The starting design is a 91-residue helical minibinder that rests its second and third helices against the target, a carrier domain-containing protein.

Target sequence: MTTHELTTDALTAEVIALVQRTAPDLEGDIDADSSFEELGMDSLTRVDLLAAVEKNYSLSVPDETVAELLRVRDVVAFLATAKAEV

Starting binder sequence: PSEEDEELYEFRRKVLKEIANLEGEPELRRRLKKIIEVIFDMYMEKIEELEEEGADEEDIREVREKAKERFQDLLEKLRERVRRRRRRRRR

Predicted complex (target, then binder):
């Protein structure tokens, strides 16, 4: 019963890649627990990341959810929920 | 103690005012406002917690200075983005 964990790991890797493409100047290792604030990501870059996520996954991030996406894993959790609904 | 906090509120107002200048980008404006409110509240809560705990004044000052730096950097980037947007539209 590990298939669900592998799917989450795959989404995490994809989100990290999006972060790296959107904010290539960030230093250090990025993992699921990485906070966008601690990584030094500015607010414009955060909006760009959200747009990249929406484009890459063909979905819309609700405004109330925007405030909750503080770490990589928050984005992964949103994606897991949004994909399950379809 | 609100005098040092007034500077943070002033930077927040400047950022929000500049966000309004992002013409033709209503989704960006809306999302930036949301993110700015979260970040500002996070810094204010941290400052309040440190003050209640009796933390060193230097530690509290460092948090305020970091907040100012983050909003000042954002303000500069917003002004640059507005400038680039206006150049494209004039063409």
């Amino acid at each position: 019963m590990t298939t669900h964990e592998l799917t989450t790991d795959a989404l995490t890797a994809e989100v990290i890649a999006l972060v790296q493409r959107t904010a290539p100047d960030l230093e250090g290792d990025i993992d699921a627990d990485s906070s966008f604030e601690e990584l030094g990501m500015d607010s414009l870059t955060r909006v760009d990341l959200l747009a990249a996520v929406e484009k890459n996954y063909s979905l819309s991030v609700p405004d109330e959810t925007v405030a909750e996406l503080l770490r990589v894993r928050d984005v992964v959790a949103f994606l897991a929920t949004a994909k399950a609904e379809v | 103690p609100s005098e040092e906090d007034e500077e943070l509120y002033e930077f927040r107002r400047k950022v929000l005012k500049e966000i309004a200048n992002l013409e033709g980008e209503p989704e960006l404006r809306r999302r930036l406002k949301k993110i700015i409110e979260v970040i500002f509240d996070m810094y204010m809560e941290k400052i309040e917690e440190l003050e209640e705990e009796g933390a060193d004044e230097e530690d509290i000052r460092e948090v305020r200075e970091k907040a100012k730096e983050r909003f000042q950097d954002l303000l500069e980037k917003l002004r640059e983005r507005v400038r680039r947007r206006r150049r494209r539209r004039r063409r």

From helix 2, the binder's Leu28, Leu32 and Ile35 cover a largely nonpolar patch that includes target Leu44, Val47 and Val66. Helix 3 adds Leu74 and Leu78 against target Leu44, while basic binder side chains pair with the surrounding acids. The structures and binding effects described here may be plausible, but all are computed and none is measured. Mutations are always in the binder, and each variant is compared with the reference, the best design so far.

What happens on changing leucine 28 to glutamate, methionine 42 to arginine and leucine 78 to valine? Both leucines touch target Leu44, Leu28 also meets target Val47, and Met42 lies against target Glu37.

Prediction: The variant is expected to be a much weaker binder, with no reliable placement on the target. Poorer nonpolar cover for Leu44 may contribute, but the three effects cannot be separated.

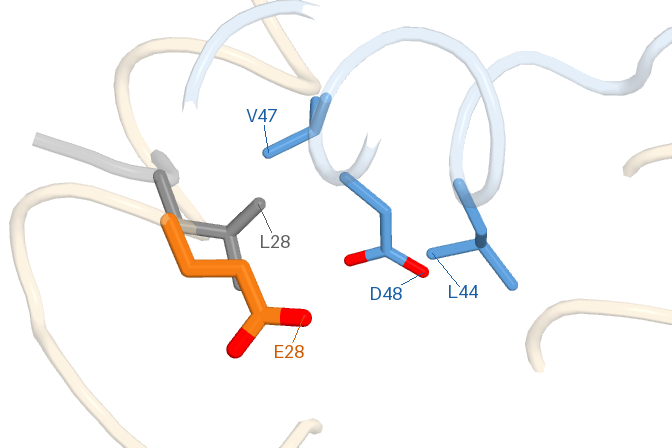
Leucine 28 to glutamate near target Leu44, Val47 and Asp48, with the old side chain gray, the new one orange and target residues blue. These views use one predicted model apiece and draw its polar contacts as dashes; the text goes by what most predictions agree on, which may be fewer bonds.

What about lysine 34 to leucine with isoleucine 35 to leucine? In helix 2, Lys34 leans on target Asp63, and Ile35 on target Ser43, Arg46 and Val66.

Prediction: Binding is expected to stay about the same, so the reference stands. Leu35 keeps those partners, suggesting that a similar aliphatic shape serves, while Leu34 only grazes the target.

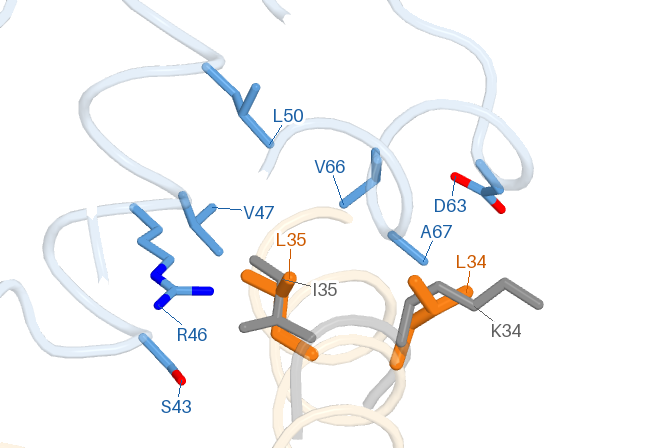
Isoleucine 35 and lysine 34 to leucine, near target Ser43, Arg46, Asp63 and Val66.

Binder Arg30, in helix 2, forms a salt bridge with target Asp63. What does arginine 30 to asparagine do?

Prediction: The mutation is predicted to leave stability essentially unchanged and is not kept. Asn30 has no lasting target contact, so this bridge appears dispensable.

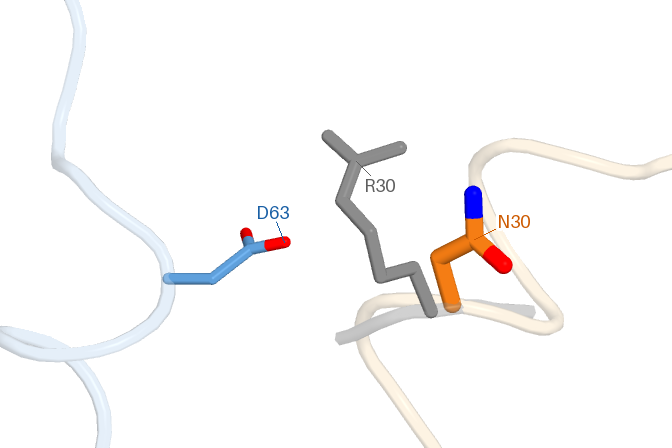
Arginine 30 to asparagine beside target Asp63.

How do arginine 30 to methionine, isoleucine 35 to asparagine and lysine 77 to phenylalanine fare together? Arg30 pairs with target Asp63, Ile35 sits among target Ser43, Arg46 and Val66, and Lys77 bridges from helix 3 to target Asp42.

Prediction: They are predicted to destabilize the complex greatly, leaving no dependable pose. A polar amide in the nonpolar patch and the loss of a charge partner for Asp42 are both plausible causes.

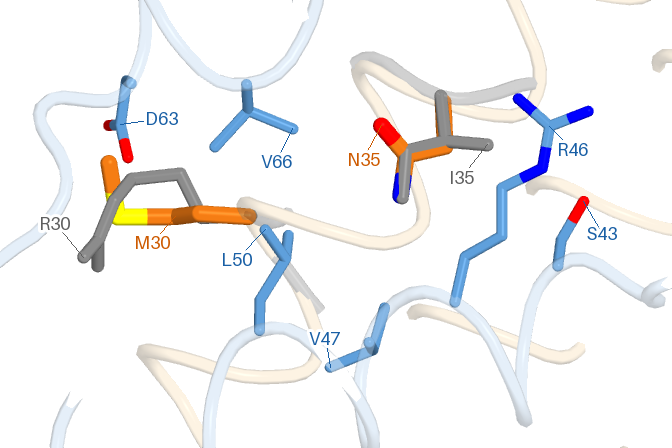
Isoleucine 35 to asparagine and arginine 30 to methionine, laid onto the earlier pose near target Arg46, Asp63 and Val66.

In helix 3, Arg70 pairs with target Glu37, and Arg81 brushes target Leu44 and Asp48. What follows from arginine 70 to phenylalanine and arginine 81 to glycine?

Prediction: The pair is predicted to diminish binding, and the binder's placement becomes uncertain. The rigid ring may fit poorly, or glycine may loosen the helix.

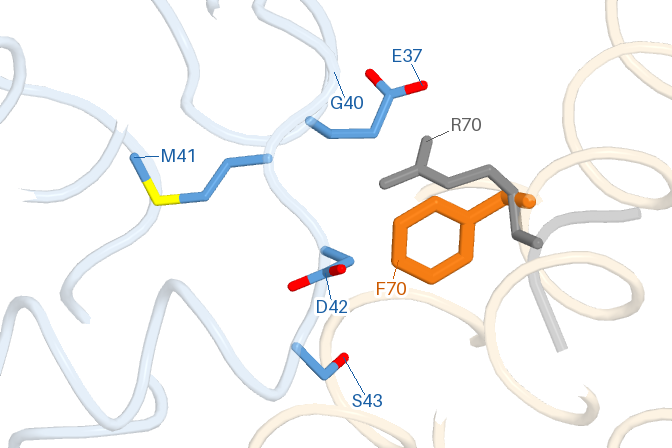
Arginine 70 to phenylalanine near target Glu37, Gly40 and Asp42.

What comes of isoleucine 35 to glutamine with lysine 77 to arginine? Ile35 contacts target Ser43, Arg46 and Val66, and Lys77 pairs with target Asp42.

Prediction: This variant is expected to be a weaker binder and has no well-defined pose. Arginine preserves the charge, making the polar glutamine the likelier cause.

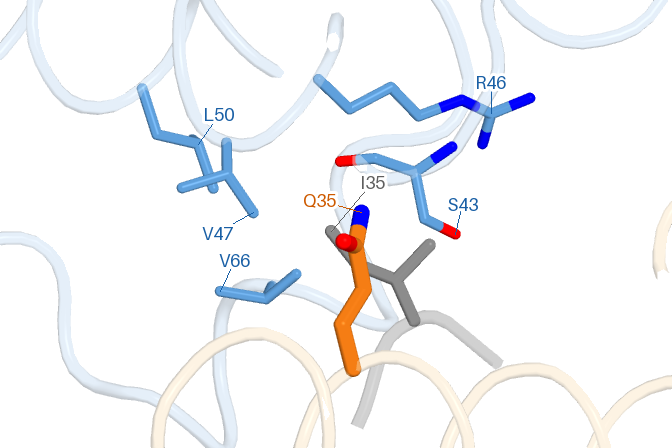
Isoleucine 35 to glutamine among target Ser43, Arg46, Val47 and Val66.

What if the mutations are lysine 34 to tyrosine, isoleucine 39 to valine and arginine 70 to valine? The original residues meet target Asp63, Arg46 and Glu37, respectively.

Prediction: Binding is expected to be comparable, and the reference stays. Tyr34 lies against target Asp63 and Ala67, Val39 scarcely reaches Arg46, and Val70 loses the salt bridge. Binder Arg81 gains a bridge to target Asp48, so gains and losses may cancel.

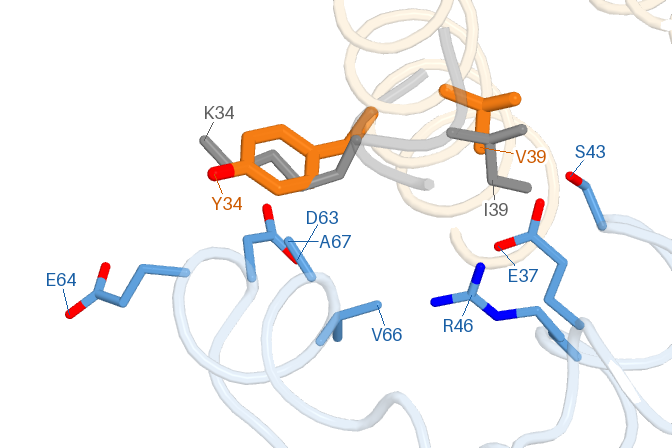
Lysine 34 to tyrosine and isoleucine 39 to valine, near target Arg46, Asp63 and Ala67.

Binder Arg31, in helix 2, forms a salt bridge with target Glu54, hydrogen-bonds to the backbone of target Val61 and rests on target Val66. What does arginine 31 to glutamine do?

Prediction: This single mutation is predicted to diminish binding sharply, and no trustworthy pose emerges. Shorter and uncharged, glutamine probably cannot hold the acid and the backbone together as arginine does.

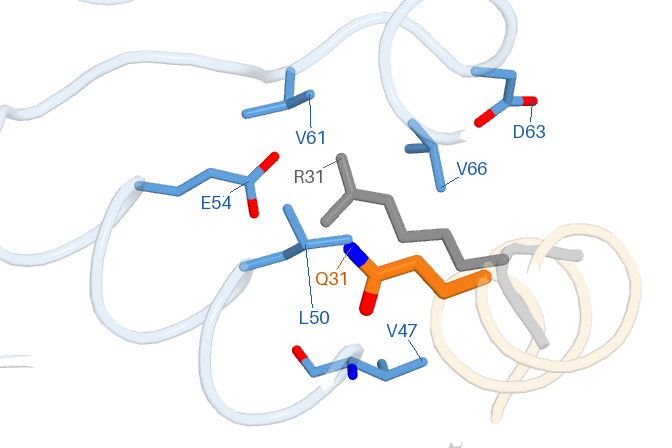
Arginine 31 to glutamine, laid onto the earlier pose near target Glu54, Val61 and Val66.

How does helix 3 respond to arginine 70 to alanine and lysine 77 to arginine? The old side chains bridge to target Glu37 and Asp42, respectively.

Prediction: The complex is expected to be about as stable, and the reference is unchanged. Ala70 loses contact, while Arg77 keeps the bridge, touches target Leu44 and hydrogen-bonds to target Thr45. Either both effects are small or they offset each other.

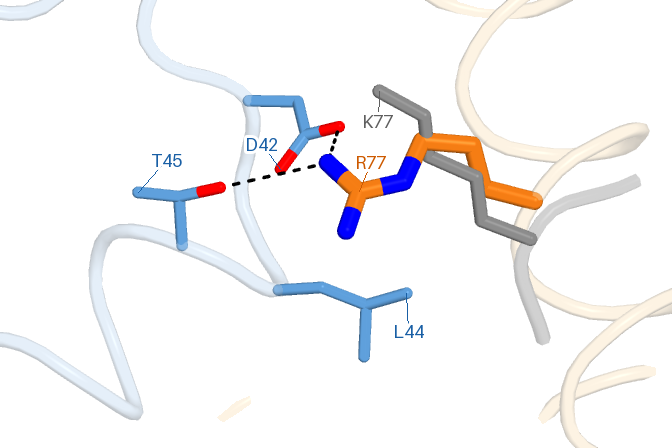
Lysine 77 to arginine beside target Asp42, Leu44 and Thr45.

What happens when arginine 31 to glutamine comes with leucine 74 to tyrosine? Arg31 engages target Glu54, Val61 and Val66, while Leu74 covers target Ser43 and Leu44.

Prediction: The combination is predicted to destabilize the complex severely, with no settled placement. Losing Arg31 could explain this alone, so the tyrosine's effect is unknown.

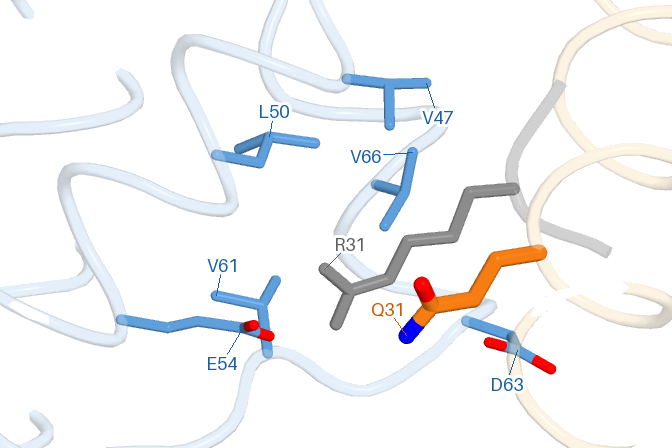
Arginine 31 to glutamine near target Glu54, Val61 and Val66.

What about isoleucine 19 to glutamate, glutamate 27 to lysine and isoleucine 39 to threonine? Ile19, in helix 1, has no regular target partner. In helix 2, Glu27 lies near the like-charged target Glu54, and Ile39 rests on target Arg46.

Prediction: The variant is expected to be a much stronger binder and becomes the reference, carrying all three mutations. Lys27 forms a salt bridge with Glu54, Thr39 hydrogen-bonds to Arg46, and Glu19 stays out of contact. Binder Arg81 also engages target Leu44 and Asp48. Turning repulsion into attraction and giving Arg46 a polar partner both plausibly help, though neither is tested alone.

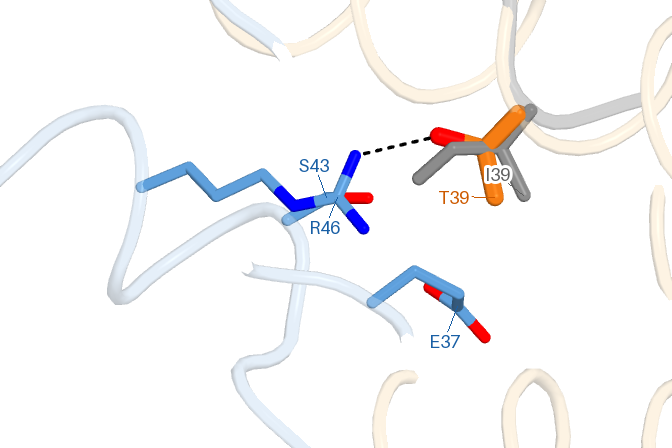
Isoleucine 39 to threonine near target Glu37, Ser43 and Arg46.

In this reference, Lys34 touches target Ala67, and Lys77 pairs with target Asp42. What do lysine 34 to isoleucine and lysine 77 to arginine bring?

Prediction: They are predicted to stabilize the complex, and both enter the reference. Ile34 spreads across target Asp63, Val66 and Ala67. Arg77 keeps its bridge, reaches target Leu44 and hydrogen-bonds to target Thr45, although binder Arg81 loses its recent contacts. Broader packing may explain the gain, but Arg77 brought no net benefit alongside Ala70, so its share is uncertain.

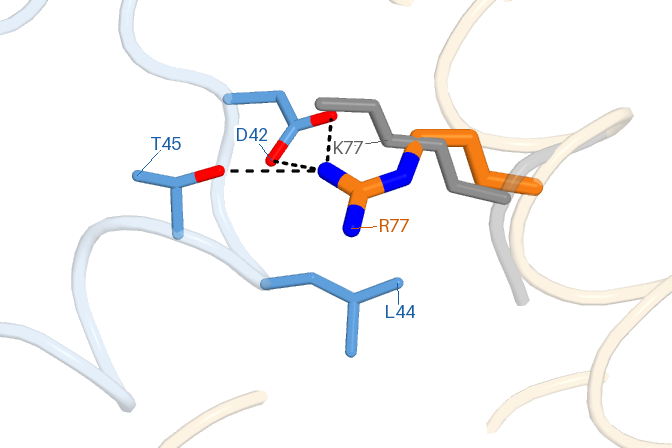
Lysine 77 to arginine with target Asp42, Leu44 and Thr45.

What results from leucine 32 to alanine, isoleucine 60 to alanine and arginine 70 to asparagine? Leu32 sits among target Ser43, Leu44 and Val47, and Ile60 is off the interface in helix 3. Arg70 bridges to target Glu37 and now hydrogen-bonds to the target backbone at Glu37, Gly40 and Met41.

Prediction: The set is predicted to diminish binding. Ala32 hardly reaches the target, while Asn70 makes a hydrogen bond to Glu37. Since earlier variants tolerated small residues at position 70, lost packing at 32 seems the likelier cause.

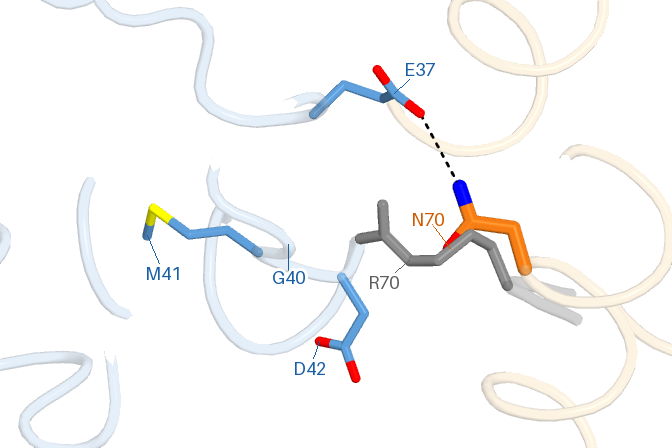
Arginine 70 to asparagine near target Glu37, Gly40 and Met41.

How does leucine 32 to methionine fare with arginine 77 to lysine? Leu32 contacts target Ser43, Leu44 and Val47, and Arg77 contacts target Asp42, Leu44 and Thr45.

Prediction: The variant is expected to be a weaker binder. Met32 keeps the same neighbors, but Lys77 retains only Asp42. The lost arginine contacts may be responsible, though flexible methionine could also fit less snugly.

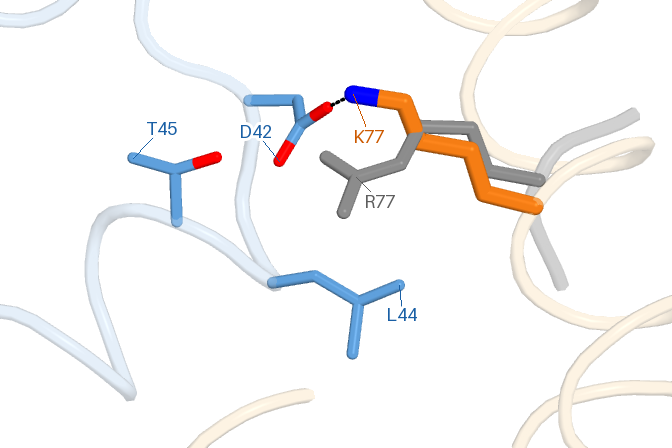
Arginine 77 to lysine beside target Asp42, Leu44 and Thr45.

Binder Leu28 now rests only on target Val47. What does leucine 28 to glutamate do by itself?

Prediction: Binding is expected to hold roughly steady, and the mutation is not adopted. Glu28 still touches Val47, perhaps through its methylene groups with the charge left exposed. This casts suspicion on its earlier companions, Arg42 and Val78, although the reference has since changed.

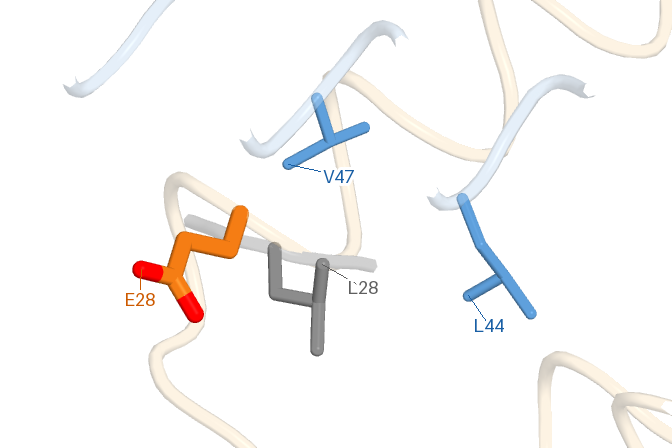
Leucine 28 to glutamate near target Leu44 and Val47.

What happens in helix 2 with isoleucine 35 to tyrosine, isoleucine 36 to histidine and methionine 42 to arginine? Ile35 meets target Ser43, Arg46, Val47 and Val66, Ile36 skims target Ser43, and Met42 lies on target Glu37.

Prediction: These mutations are predicted to destabilize the complex greatly. Tyr35 hydrogen-bonds to the target backbone at Val66 and Leu69, and the His36 backbone bonds to Ser43, gains that do not explain the outcome. Arg42, however, leaves Glu37, and binder Arg70 ends up near the positive target Arg46. Crowding and repulsion may outweigh the new bonds.

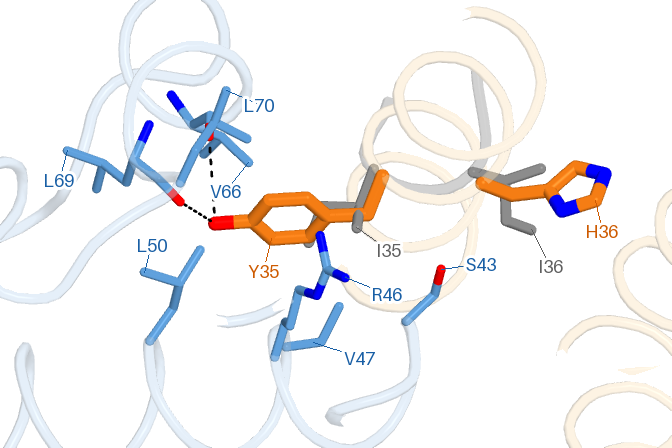
Isoleucine 35 to tyrosine and isoleucine 36 to histidine, near target Ser43, Arg46, Val66 and Leu69.

Binder Leu78 presses on target Leu44 from helix 3. What is the effect of leucine 78 to proline?

Prediction: The variant is expected to be a far weaker binder. Pro78 makes only glancing contact, and binder Leu74 also loses Leu44. Proline lacks the backbone hydrogen-bond donor a helix needs, so it probably distorts this stretch as well as removing packing.

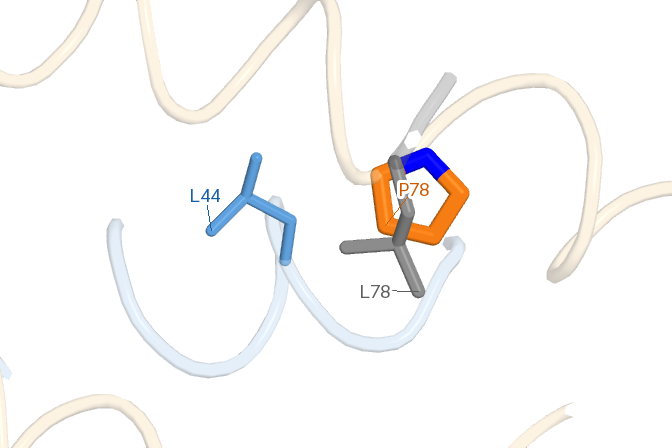
Leucine 78 to proline beside target Leu44.

Binder Ile36, in helix 2, only just reaches target Ser43. What is the effect of isoleucine 36 to threonine?

Prediction: The mutation is predicted to boost binding and is kept. Thr36 hydrogen-bonds to Ser43. Threonine retains isoleucine's branching while adding a hydroxyl, which likely suits this small polar neighbor better.

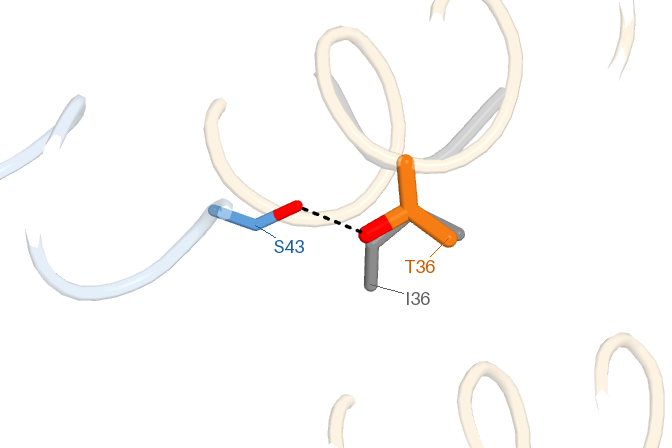
Isoleucine 36 to threonine beside target Ser43.

That variant is the best design overall and is expected to be a much stronger binder than the start. It carries Glu19, Lys27, Ile34, Thr36, Thr39 and Arg77.

Final binder sequence: PSEEDEELYEFRRKVLKEEANLEGEPKLRRRLKIITEVTFDMYMEKIEELEEEGADEEDIREVREKAKERFQDLLERLRERVRRRRRRRRR

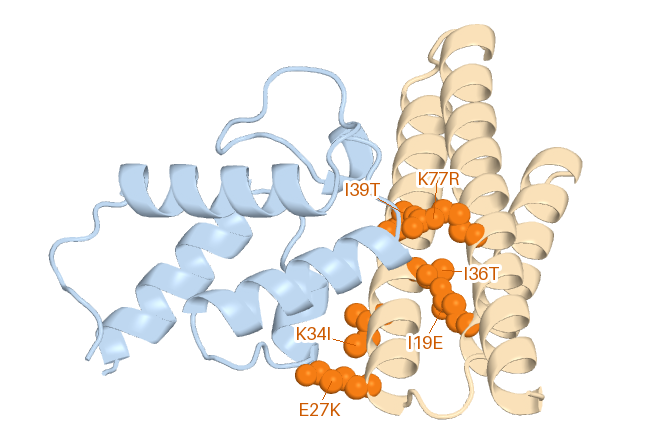
The final complex, with the target pale blue, the binder pale orange and side chains that differ from the start as orange spheres.

What does this target want from a binder?

The predictions favor a medium-sized aliphatic center: binder Leu32, Ile35, Leu74 and Leu78 over target Ser43, Leu44, Val47 and Val66, with binder Ile34 extending to target Ala67. Around it they favor positive side chains facing the target's acids. Binder Arg31, reaching target Glu54 and the Val61 backbone, has the clearest support. Binder Lys27 opposite Glu54 and Arg77 opposite target Asp42 appear in favorable combinations. Small hydroxyl side chains suit the polar spots, with binder Thr36 at target Ser43 and, less certainly, Thr39 at target Arg46.

Binder positions 28 and 30 tolerate the single mutations tried, and position 70 can give up its salt bridge in some combinations. The predictions argue against losing Arg31 or placing proline at 78. On the weaker evidence of combined mutations, they also disfavor an acid at 27, a polar or bulky residue at 35, a small one at 32 and arginine at 42.